# Shaping a nanobody against a YCII-related protein

The target was a YCII-related domain-containing protein from Gammaproteobacteria. Its site combined a beta strand, with backbone groups available for pairing, and a neighboring surface of helices and loops. All structures and binding effects described here were predicted by computation, not measured.

Target sequence: MDYFAIVCFDVAESADGRAKAGEEHRQRLRDLEAEGRLLTAGPLPRTDAYGRITEGYQGSIIIAAFDSLESARQWAKVDPYNAEGVYMETAVYPYKKVF

Starting nanobody: QVQLVESGGGLVQAGGSLRLSCAASGSISNIERMGWYRQAPGKQRELVAAILSDGTTRYADSVKGRFTISRGNAKNTVYLQMNSLSVEDTAVYYCAARVELDSSSPTITRYADYWGQGTQVTVSS

Modelled complex:
Amino acid sequence: MDYFAIVCFDVAESADGRAKAGEEHRQRLRDLEAEGRLLTAGPLPRTDAYGRITEGYQGSIIIAAFDSLESARQWAKVDPYNAEGVYMETAVYPYKKVF
Amino acid sequence: QVQLVESGGGLVQAGGSLRLSCAASGSISNIERMGWYRQAPGKQRELVAAILSDGTTRYADSVKGRFTISRGNAKNTVYLQMNSLSVEDTAVYYCAARVELDSSSPTITRYADYWGQGTQVTVSS
């Protein structure tokens, strides 16, 4: 397995969907962690016009191990956040852990 | 482009049932998700139920056990069976479709959301 970075960008009004699907989403990450496949994951806070952190999130980054680029894409597509329409775009890149 | 046409709304007494239908037309081959949202006066639009292309379903907690989303044979139609309705289910119900946009890149997935005009459901006590 190789690492992949899954970078997700939210729709404008994602807070309701994140609240509704959040625990189920985190459980999928805990499952990866239990398999030793999760490097890191976290949401990206929103910012104001001056770059200050405000309430809510504008995206997510997940770095985890998968068999292929396509398996990482499919894992991201079935996330409960997608069923709630949280993300407008996802990008998946191979990732090399240097540090 | 995707066009969505809802039907089946109306007035019903509390405890009653309604079945909503939504037919999609246009560029429908890449629909990843169809679903129903609702908006009551003064409230934000909320997801009620969704069905993904693989058949996976999701429901709002407030409707679990009472509402059922299903897909028609041609996969371009979805239904919402609404049972045990209460006054709190009164809202405009919108059909929505999420389409995966074509991309020349295997690394990027983008979505576009399409909405119907909405159909009123009114539950009287």
């Amino acid at each position: 397995m190789d690492y992949f970075a899954i970078v997700c960008f939210d729709v404008a009004e994602s807070a309701d969907g994140r609240a509704k699907a959040g625990e189920e989403h985190r459980q999928r990450l805990r499952d990866l962690e239990a398999e030793g496949r999760l490097l890191t994951a976290g949401p990206l806070p929103r910012t104001d016009a001056y770059g200050r952190i405000t309430e809510g999130y504008q995206g997510s980054i997940i770095i985890a191990a998968f068999d292929s680029l396509e398996s990482a894409r499919q894992w991201a597509k079935v996330d409960p956040y997608n069923a709630e329409g949280v993300y407008m775009e996802t990008a998946v890149y191979p990732y090399k852990k240097v540090f | 482009q995707v066009q969505l046409v809802e039907s089946g709304g109306g007035l019903v007494q509390a405890g009653g049932s309604l079945r909503l239908s939504c037919a999609a037309s246009g560029s429908i081959s890449n629909i990843e998700r169809m679903g129903w949202y609702r908006q009551a006066p003064g409230k934000q639009r909320e997801l009620v139920a969704a069905i993904l292309s693989d058949g996976t379903t999701r429901y709002a907690d407030s409707v679990k056990g009472r509402f059922t989303i299903s897909r028609g044979n041609a996969k371009n139609t979805v239904y919402l069976q609404m049972n045990s309705l209460s006054v709190e289910d009164t809202a405009v119900y919108y059909c929505a479709a999420r389409v995966e946009l074509d991309s020349s890149s295997p690394t990027i997935t983008r979505y576009a959301d399409y909405w119907g005009q909405g159909t009123q459901v009114t539950v009287s006590s």

Numbering runs sequentially along each chain, without an antibody scheme. Initially, the binder's CDR3 loop lay along the strand, with Thr107, Thr109 and Tyr111 pairing backbone to backbone with target Val92, Thr90 and Met88. Binder Arg33 in CDR1 and Leu52 and Arg58 in CDR2 gathered around the target's helical Ala83.

## The Ala83 patch and the neighboring strand

R33N+R58A+E100R was predicted to be neutral, so the starting design remained the incumbent, the best so far. Binder Arg58 gave up salt bridges to target Glu24 and Glu84, and Glu100's bridges to target Arg73 and Lys77 gave way to a like charge beside Lys77. Asn33 hydrogen-bonded to the backbone of target Asn82 instead of Ala83. New contacts, from binder Glu32 to Lys77 and binder Tyr37 to Ala83, may have compensated.

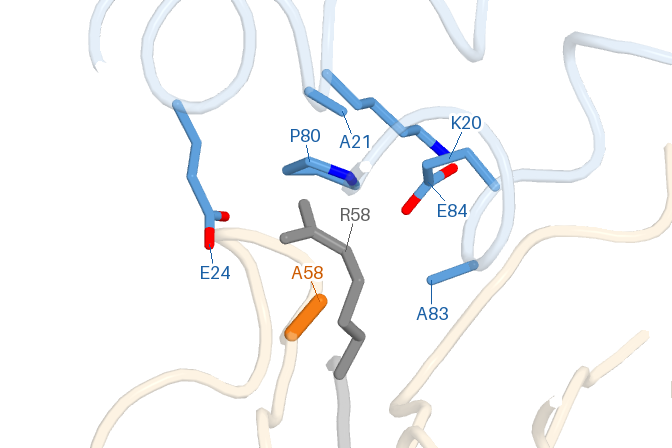
R58A is shown near target Glu24, Ala83 and Glu84, with the old side chain gray, the new one orange and target residues blue. The close-ups each come from a single predicted structure, whose polar contacts are dashed; the description keeps to bonds found in a majority of the models.

L52P was predicted to weaken binding. The binder's leucine had rested against target Ala83, whereas proline made no lasting contact. Proline also restricts the backbone, which may have disturbed CDR2.

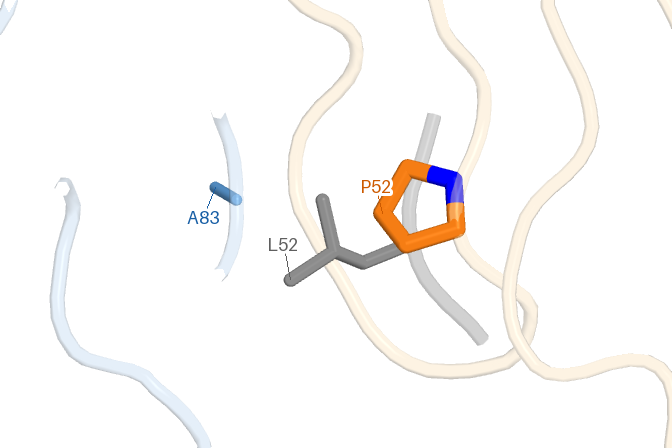
L52P is shown beside target Ala83.

R98M+R110I+Y111I was computed to be strongly unfavorable, and the variant could not be placed reliably on the target. In CDR3, Arg98 had hydrogen-bonded to the backbone of target Tyr87, Arg110 had formed a salt bridge with target Glu89, and Tyr111 had hydrogen-bonded to target Asn82. Nonpolar side chains cannot supply such bonds, a plausible reason for the loss.

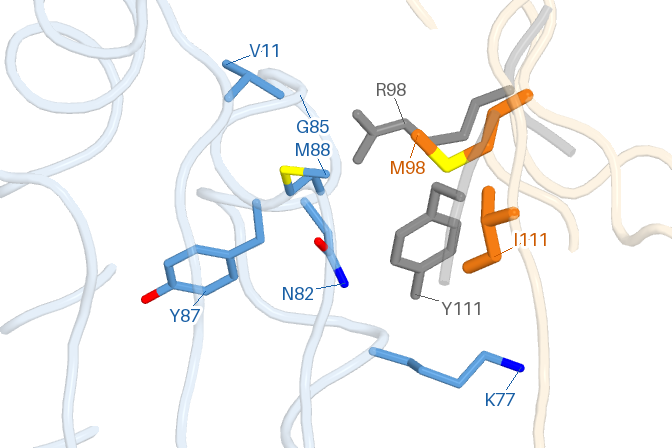
Y111I and R98M are overlaid on the earlier pose near target Asn82, Tyr87 and Met88.

T107Y was predicted to strengthen binding and became the incumbent. This CDR3 position kept its backbone pairing with target Val92 and its contact with Tyr93, while the ring also reached target Leu69. The larger side chain probably covered hydrophobic surface that threonine had left open.

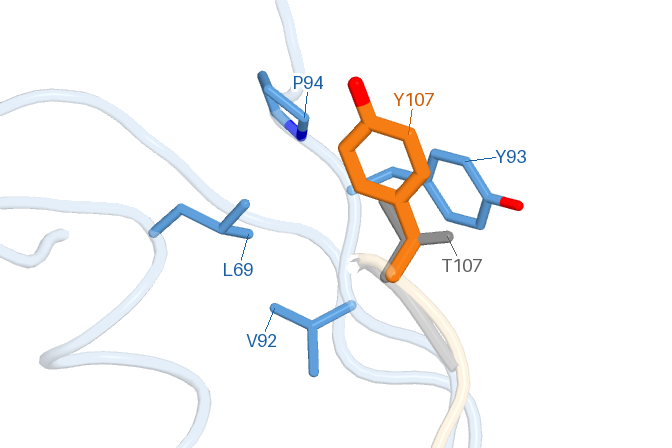
T107Y is shown with target Leu69, Val92, Tyr93 and Pro94.

## CDR2 position 58 and the CDR3 backbone pairing

R58H was inferior by the score. The binder traded salt bridges with target Glu24 and Glu84 for a hydrogen bond to Glu24 and contact with Pro80, while binder Leu52 reached target Val78. In this setting, a short, mostly uncharged histidine apparently suited the acidic neighbors less well.

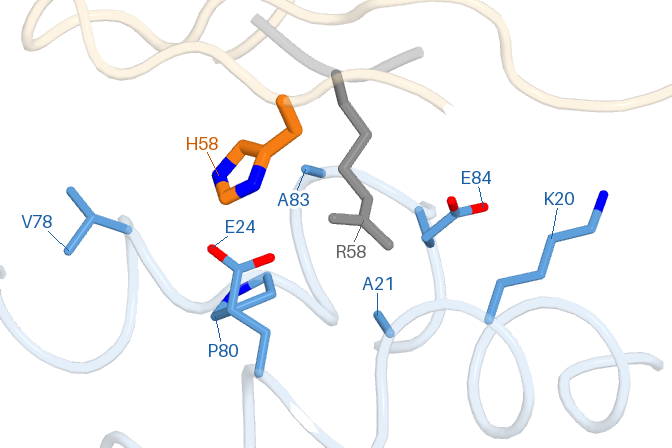
R58H is shown among target Glu24, Pro80, Ala83 and Glu84.

R33Y+Y107D+Y111V was predicted to be highly deleterious and yielded no trustworthy complex. It removed the binder arginine that bonded to target Ala83, the ring covering target Leu69 and Tyr93, and the ring against target Met88. Aspartate seems a poor match for a hydrophobic patch, although its effect was not isolated.

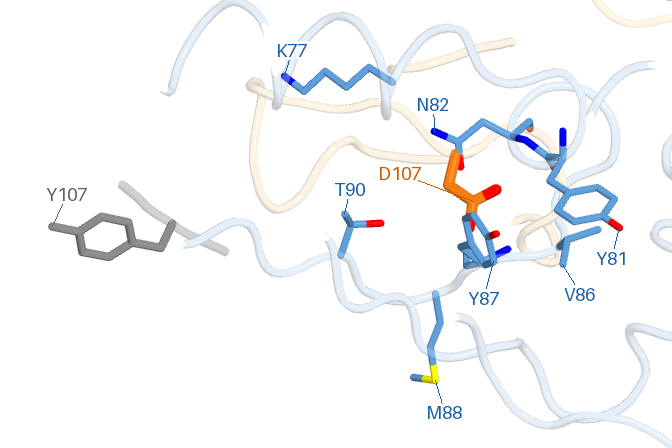
The variant containing Y107D is overlaid on the earlier pose, with target Asn82, Met88 and Thr90 drawn.

R58Y was computed to be unfavorable. The binder's new tyrosine hydrogen-bonded to the backbone of target Val78 and lay against Pro80 and Ala83, and binder Leu52 again met Val78. On this incumbent, those contacts seemingly did not repay the lost salt bridges to Glu24 and Glu84.

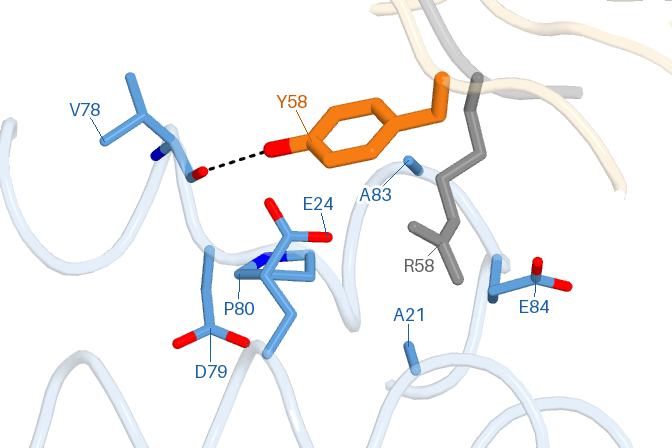
R58Y is shown with target Glu24, Val78, Pro80 and Ala83.

For E32L+S105N+Y111P, the prediction was much weaker binding, with no dependable placement. Binder Glu32 had only grazed target Lys77 and Ser105 had no stable partner, but Tyr111 had paired with the backbone of target Met88. Proline lacks the amide hydrogen used in strand pairing, making it the likeliest culprit.

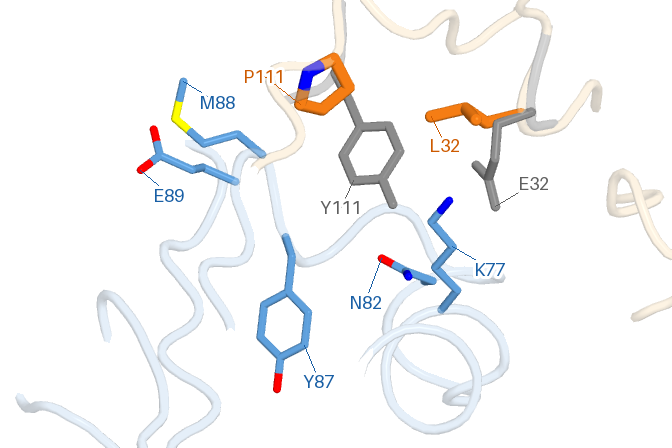
Y111P and E32L are overlaid on the earlier pose near target Lys77, Asn82 and Met88.

R58Y+R98I+Y107L was predicted to be very harmful, and its binding geometry was uncertain. Besides giving up Arg58's salt bridges, the binder lost the Arg98 side chain that bonded to the backbone of target Gly85 and Tyr87, along with the ring at 107. These losses may have compounded.

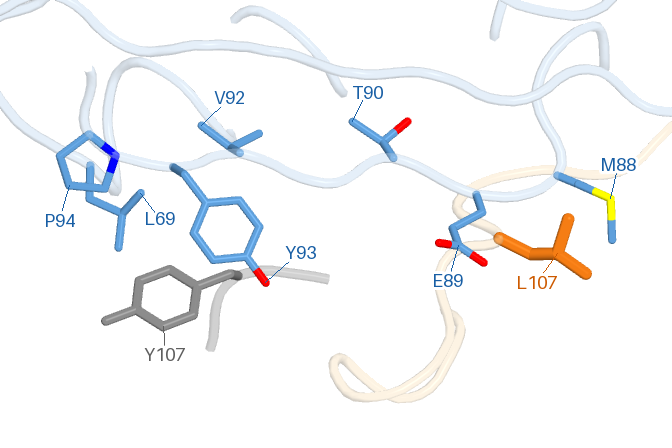
Y107L is overlaid on the earlier pose beside target Leu69, Val92 and Tyr93.

T109H+Y111E was far inferior by the score and gave no reliable model of the complex. Both binder positions had paired with the target strand, at Thr90 and Met88. Backbone pairing can survive a substitution, but glutamate may have been a poor replacement for a ring lying against methionine.

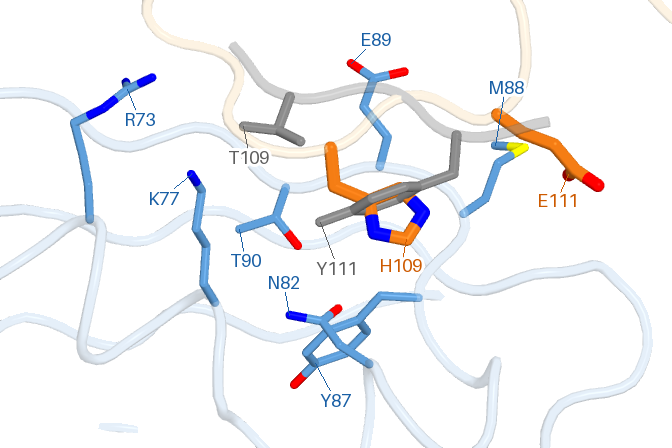
T109H and Y111E are shown with target Arg73, Lys77, Met88 and Thr90.

## The helical face around Val78 and its CDR3 neighbors

I28T+L52W was predicted to be beneficial, and both mutations were carried forward. Where binder Leu52 had touched only target Ala83, tryptophan spread across Lys77, Val78, Asn82 and Ala83, hydrogen-bonding to Asn82 and the Lys77 backbone. Binder Tyr37, Arg45 and Thr56 gained contacts, while Arg33 and Arg58 lost some. Position 28 had no persistent contact before or after, so the tryptophan probably drove the gain, though it was not tested alone.

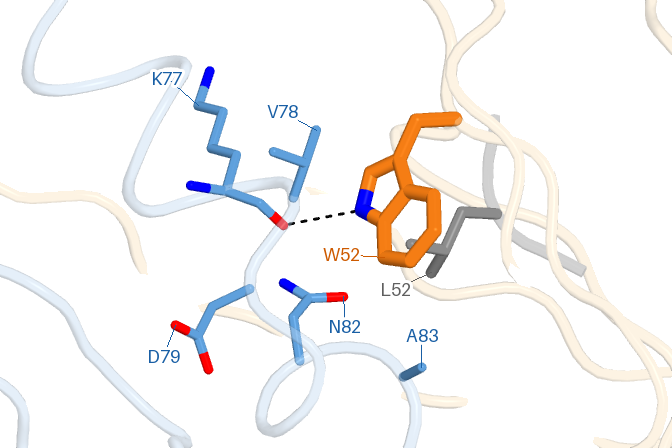
L52W is shown against target Lys77, Val78, Asn82 and Ala83.

D54Y+P106E+Y107E was computed to be very unfavorable, leaving the binder's position unresolved. Binder Asp54 had hydrogen-bonded to target Gln74, and the Pro106 backbone to target Arg73. Loosening the loop at 106 while putting a charge beside target Leu69 and Tyr93 could have undermined that end of CDR3.

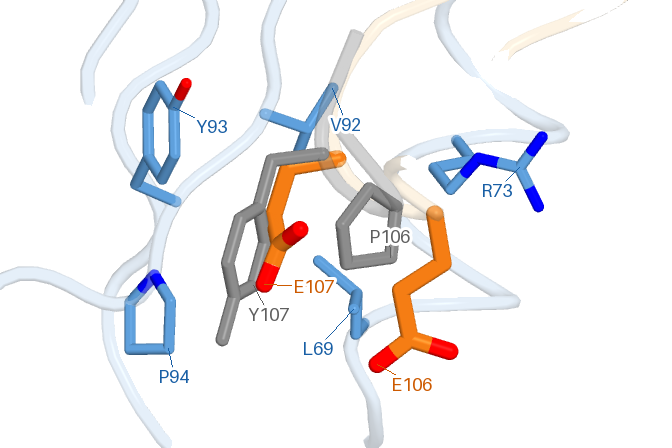
Y107E and P106E are shown near target Leu69, Arg73 and Tyr93.

T109Q+Y111V was predicted to weaken binding greatly. The original binder residues had paired with target Thr90 and Met88, and no credible arrangement emerged without them. Since valine generally suits strands, the result hinted that side-chain fit mattered here alongside backbone geometry.

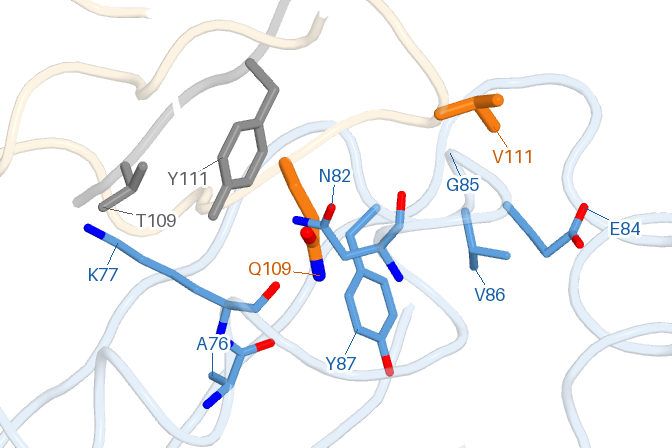
T109Q and Y111V are overlaid on the earlier pose near target Lys77, Asn82 and Tyr87.

E100L+Y107G+T109I came out far inferior by the score, with no secure placement. It removed binder Glu100's salt bridge to target Lys77 and exchanged the ring at 107 for flexible glycine. Either loss could have masked whatever isoleucine did opposite target Thr90.

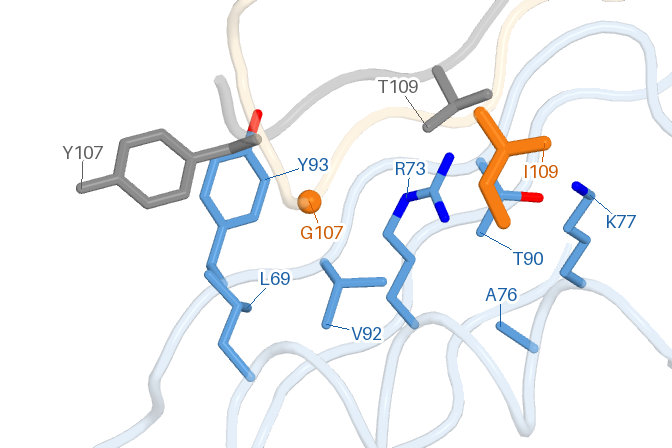
T109I and Y107G are shown with target Leu69, Arg73, Thr90 and Tyr93.

## The Gly85 loop and the adjoining helices

D113R was predicted to be strongly deleterious. Local contacts did not explain the size of the effect: the binder's aspartate only skimmed target Gly85, and arginine only skimmed Glu84 and Gly85. Elsewhere, binder Tyr37, Arg45 and Trp52 lost hydrogen bonds while CDR3 gained contacts, so the charge reversal may have acted indirectly.

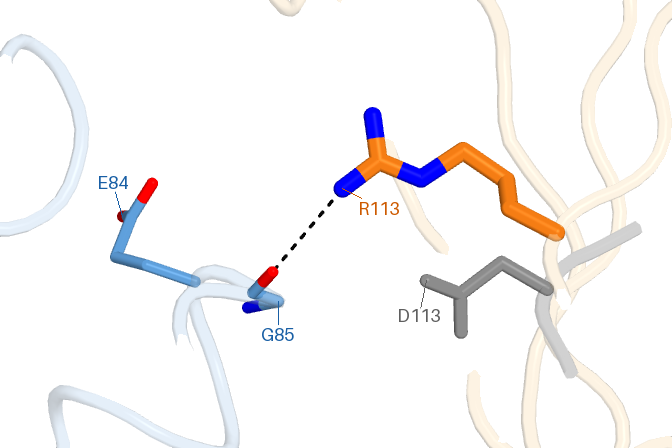
D113R is shown beside target Glu84 and Gly85.

W52M+R58Y+T109I was computed to be favorable and became the incumbent. Binder Met52 lacked tryptophan's hydrogen bonds but still covered target Val78, Asn82 and Ala83. Tyr58 exchanged a salt bridge with target Glu24 for contact with Glu24, Asp79, Pro80 and Ala83, plus a hydrogen bond to the Val78 backbone. Ile109 kept its pairing with target Thr90 and leaned on Arg73 and Lys77, whose long side chains offer nonpolar surface. Binder Glu32 also formed a salt bridge with Lys77, and Arg33 regained its hold on Ala83.

R58Y alone had been predicted to be harmful. Its new surroundings may have suited it better, or the accompanying mutations may have outweighed its cost.

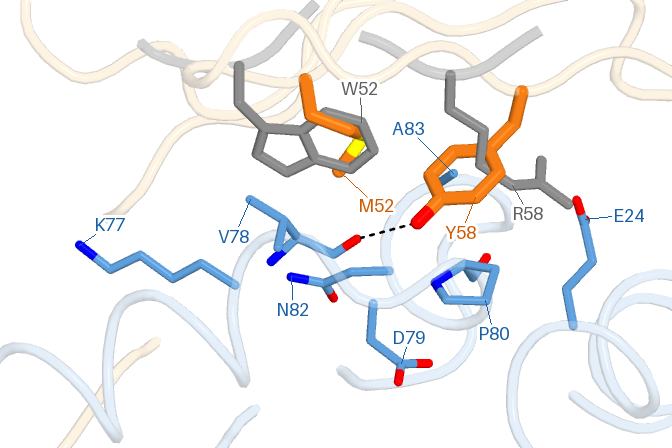
W52M and R58Y are shown with target Glu24, Val78, Pro80, Asn82 and Ala83.

T56S+R98I+D113R was predicted to be severely harmful. Binder position 56 made no lasting contact either way. Arg98 had hydrogen-bonded to target Asn82 and the Tyr87 backbone, whereas isoleucine merely brushed Asn82. Arg113 found the backbone of target Glu84, but binder Met52 and Tyr58 lost contact with target Val78. D113R had been damaging alone, so the isoleucine's share remained unclear.

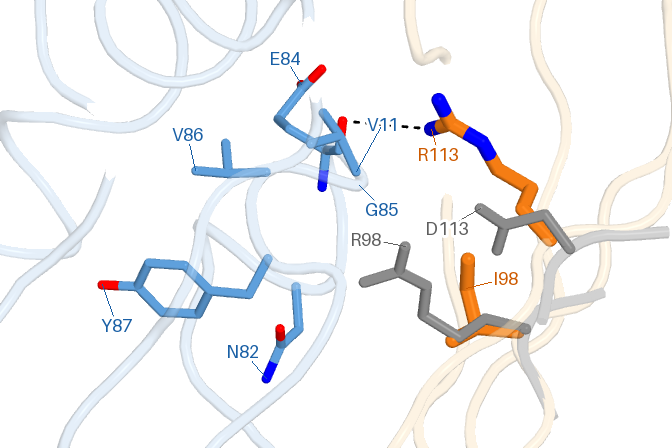
R98I and D113R are shown near target Asn82, Glu84, Gly85 and Tyr87.

## The whole interface

The best design carried I28T+L52M+R58Y+T107Y+T109I. It was far superior to the start by the score, and its interface was modelled with confidence.

Final nanobody: QVQLVESGGGLVQAGGSLRLSCAASGSTSNIERMGWYRQAPGKQRELVAAIMSDGTTYYADSVKGRFTISRGNAKNTVYLQMNSLSVEDTAVYYCAARVELDSSSPYIIRYADYWGQGTQVTVSS

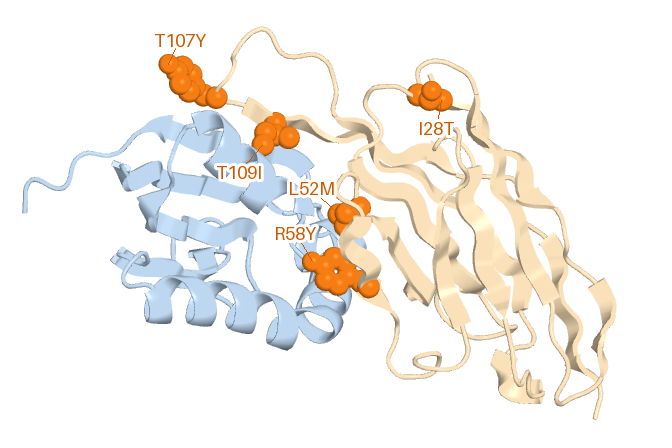
The final complex is shown with the target pale blue, the binder pale orange and side chains that differ from the start as orange spheres.

The predictions favored a CDR3 paired with the target strand through binder positions 107, 109 and 111. Tyrosine at 107, reaching target Leu69 and Tyr93, was the only gain traced to a single mutation. The preferred design put isoleucine at 109 and kept tyrosine at 111. Around them, binder Arg98 supplied hydrogen bonds to target Asn82 and Tyr87, Glu32 and Glu100 complemented the target's basic Arg73 and Lys77 patch, and Arg110 matched target Glu89.

On the helical face, the predictions favored a sizeable hydrophobic residue at binder position 52, over target Val78 and Ala83. Position 58 appeared to depend on context: arginine beat histidine and tyrosine as single changes, yet tyrosine belonged to the best combination.

They disfavored proline at binder position 52 and arginine at 113. Every variant that replaced binder Arg98, Tyr107 or Tyr111 was also predicted to bind much more weakly, although those replacements always came with other mutations.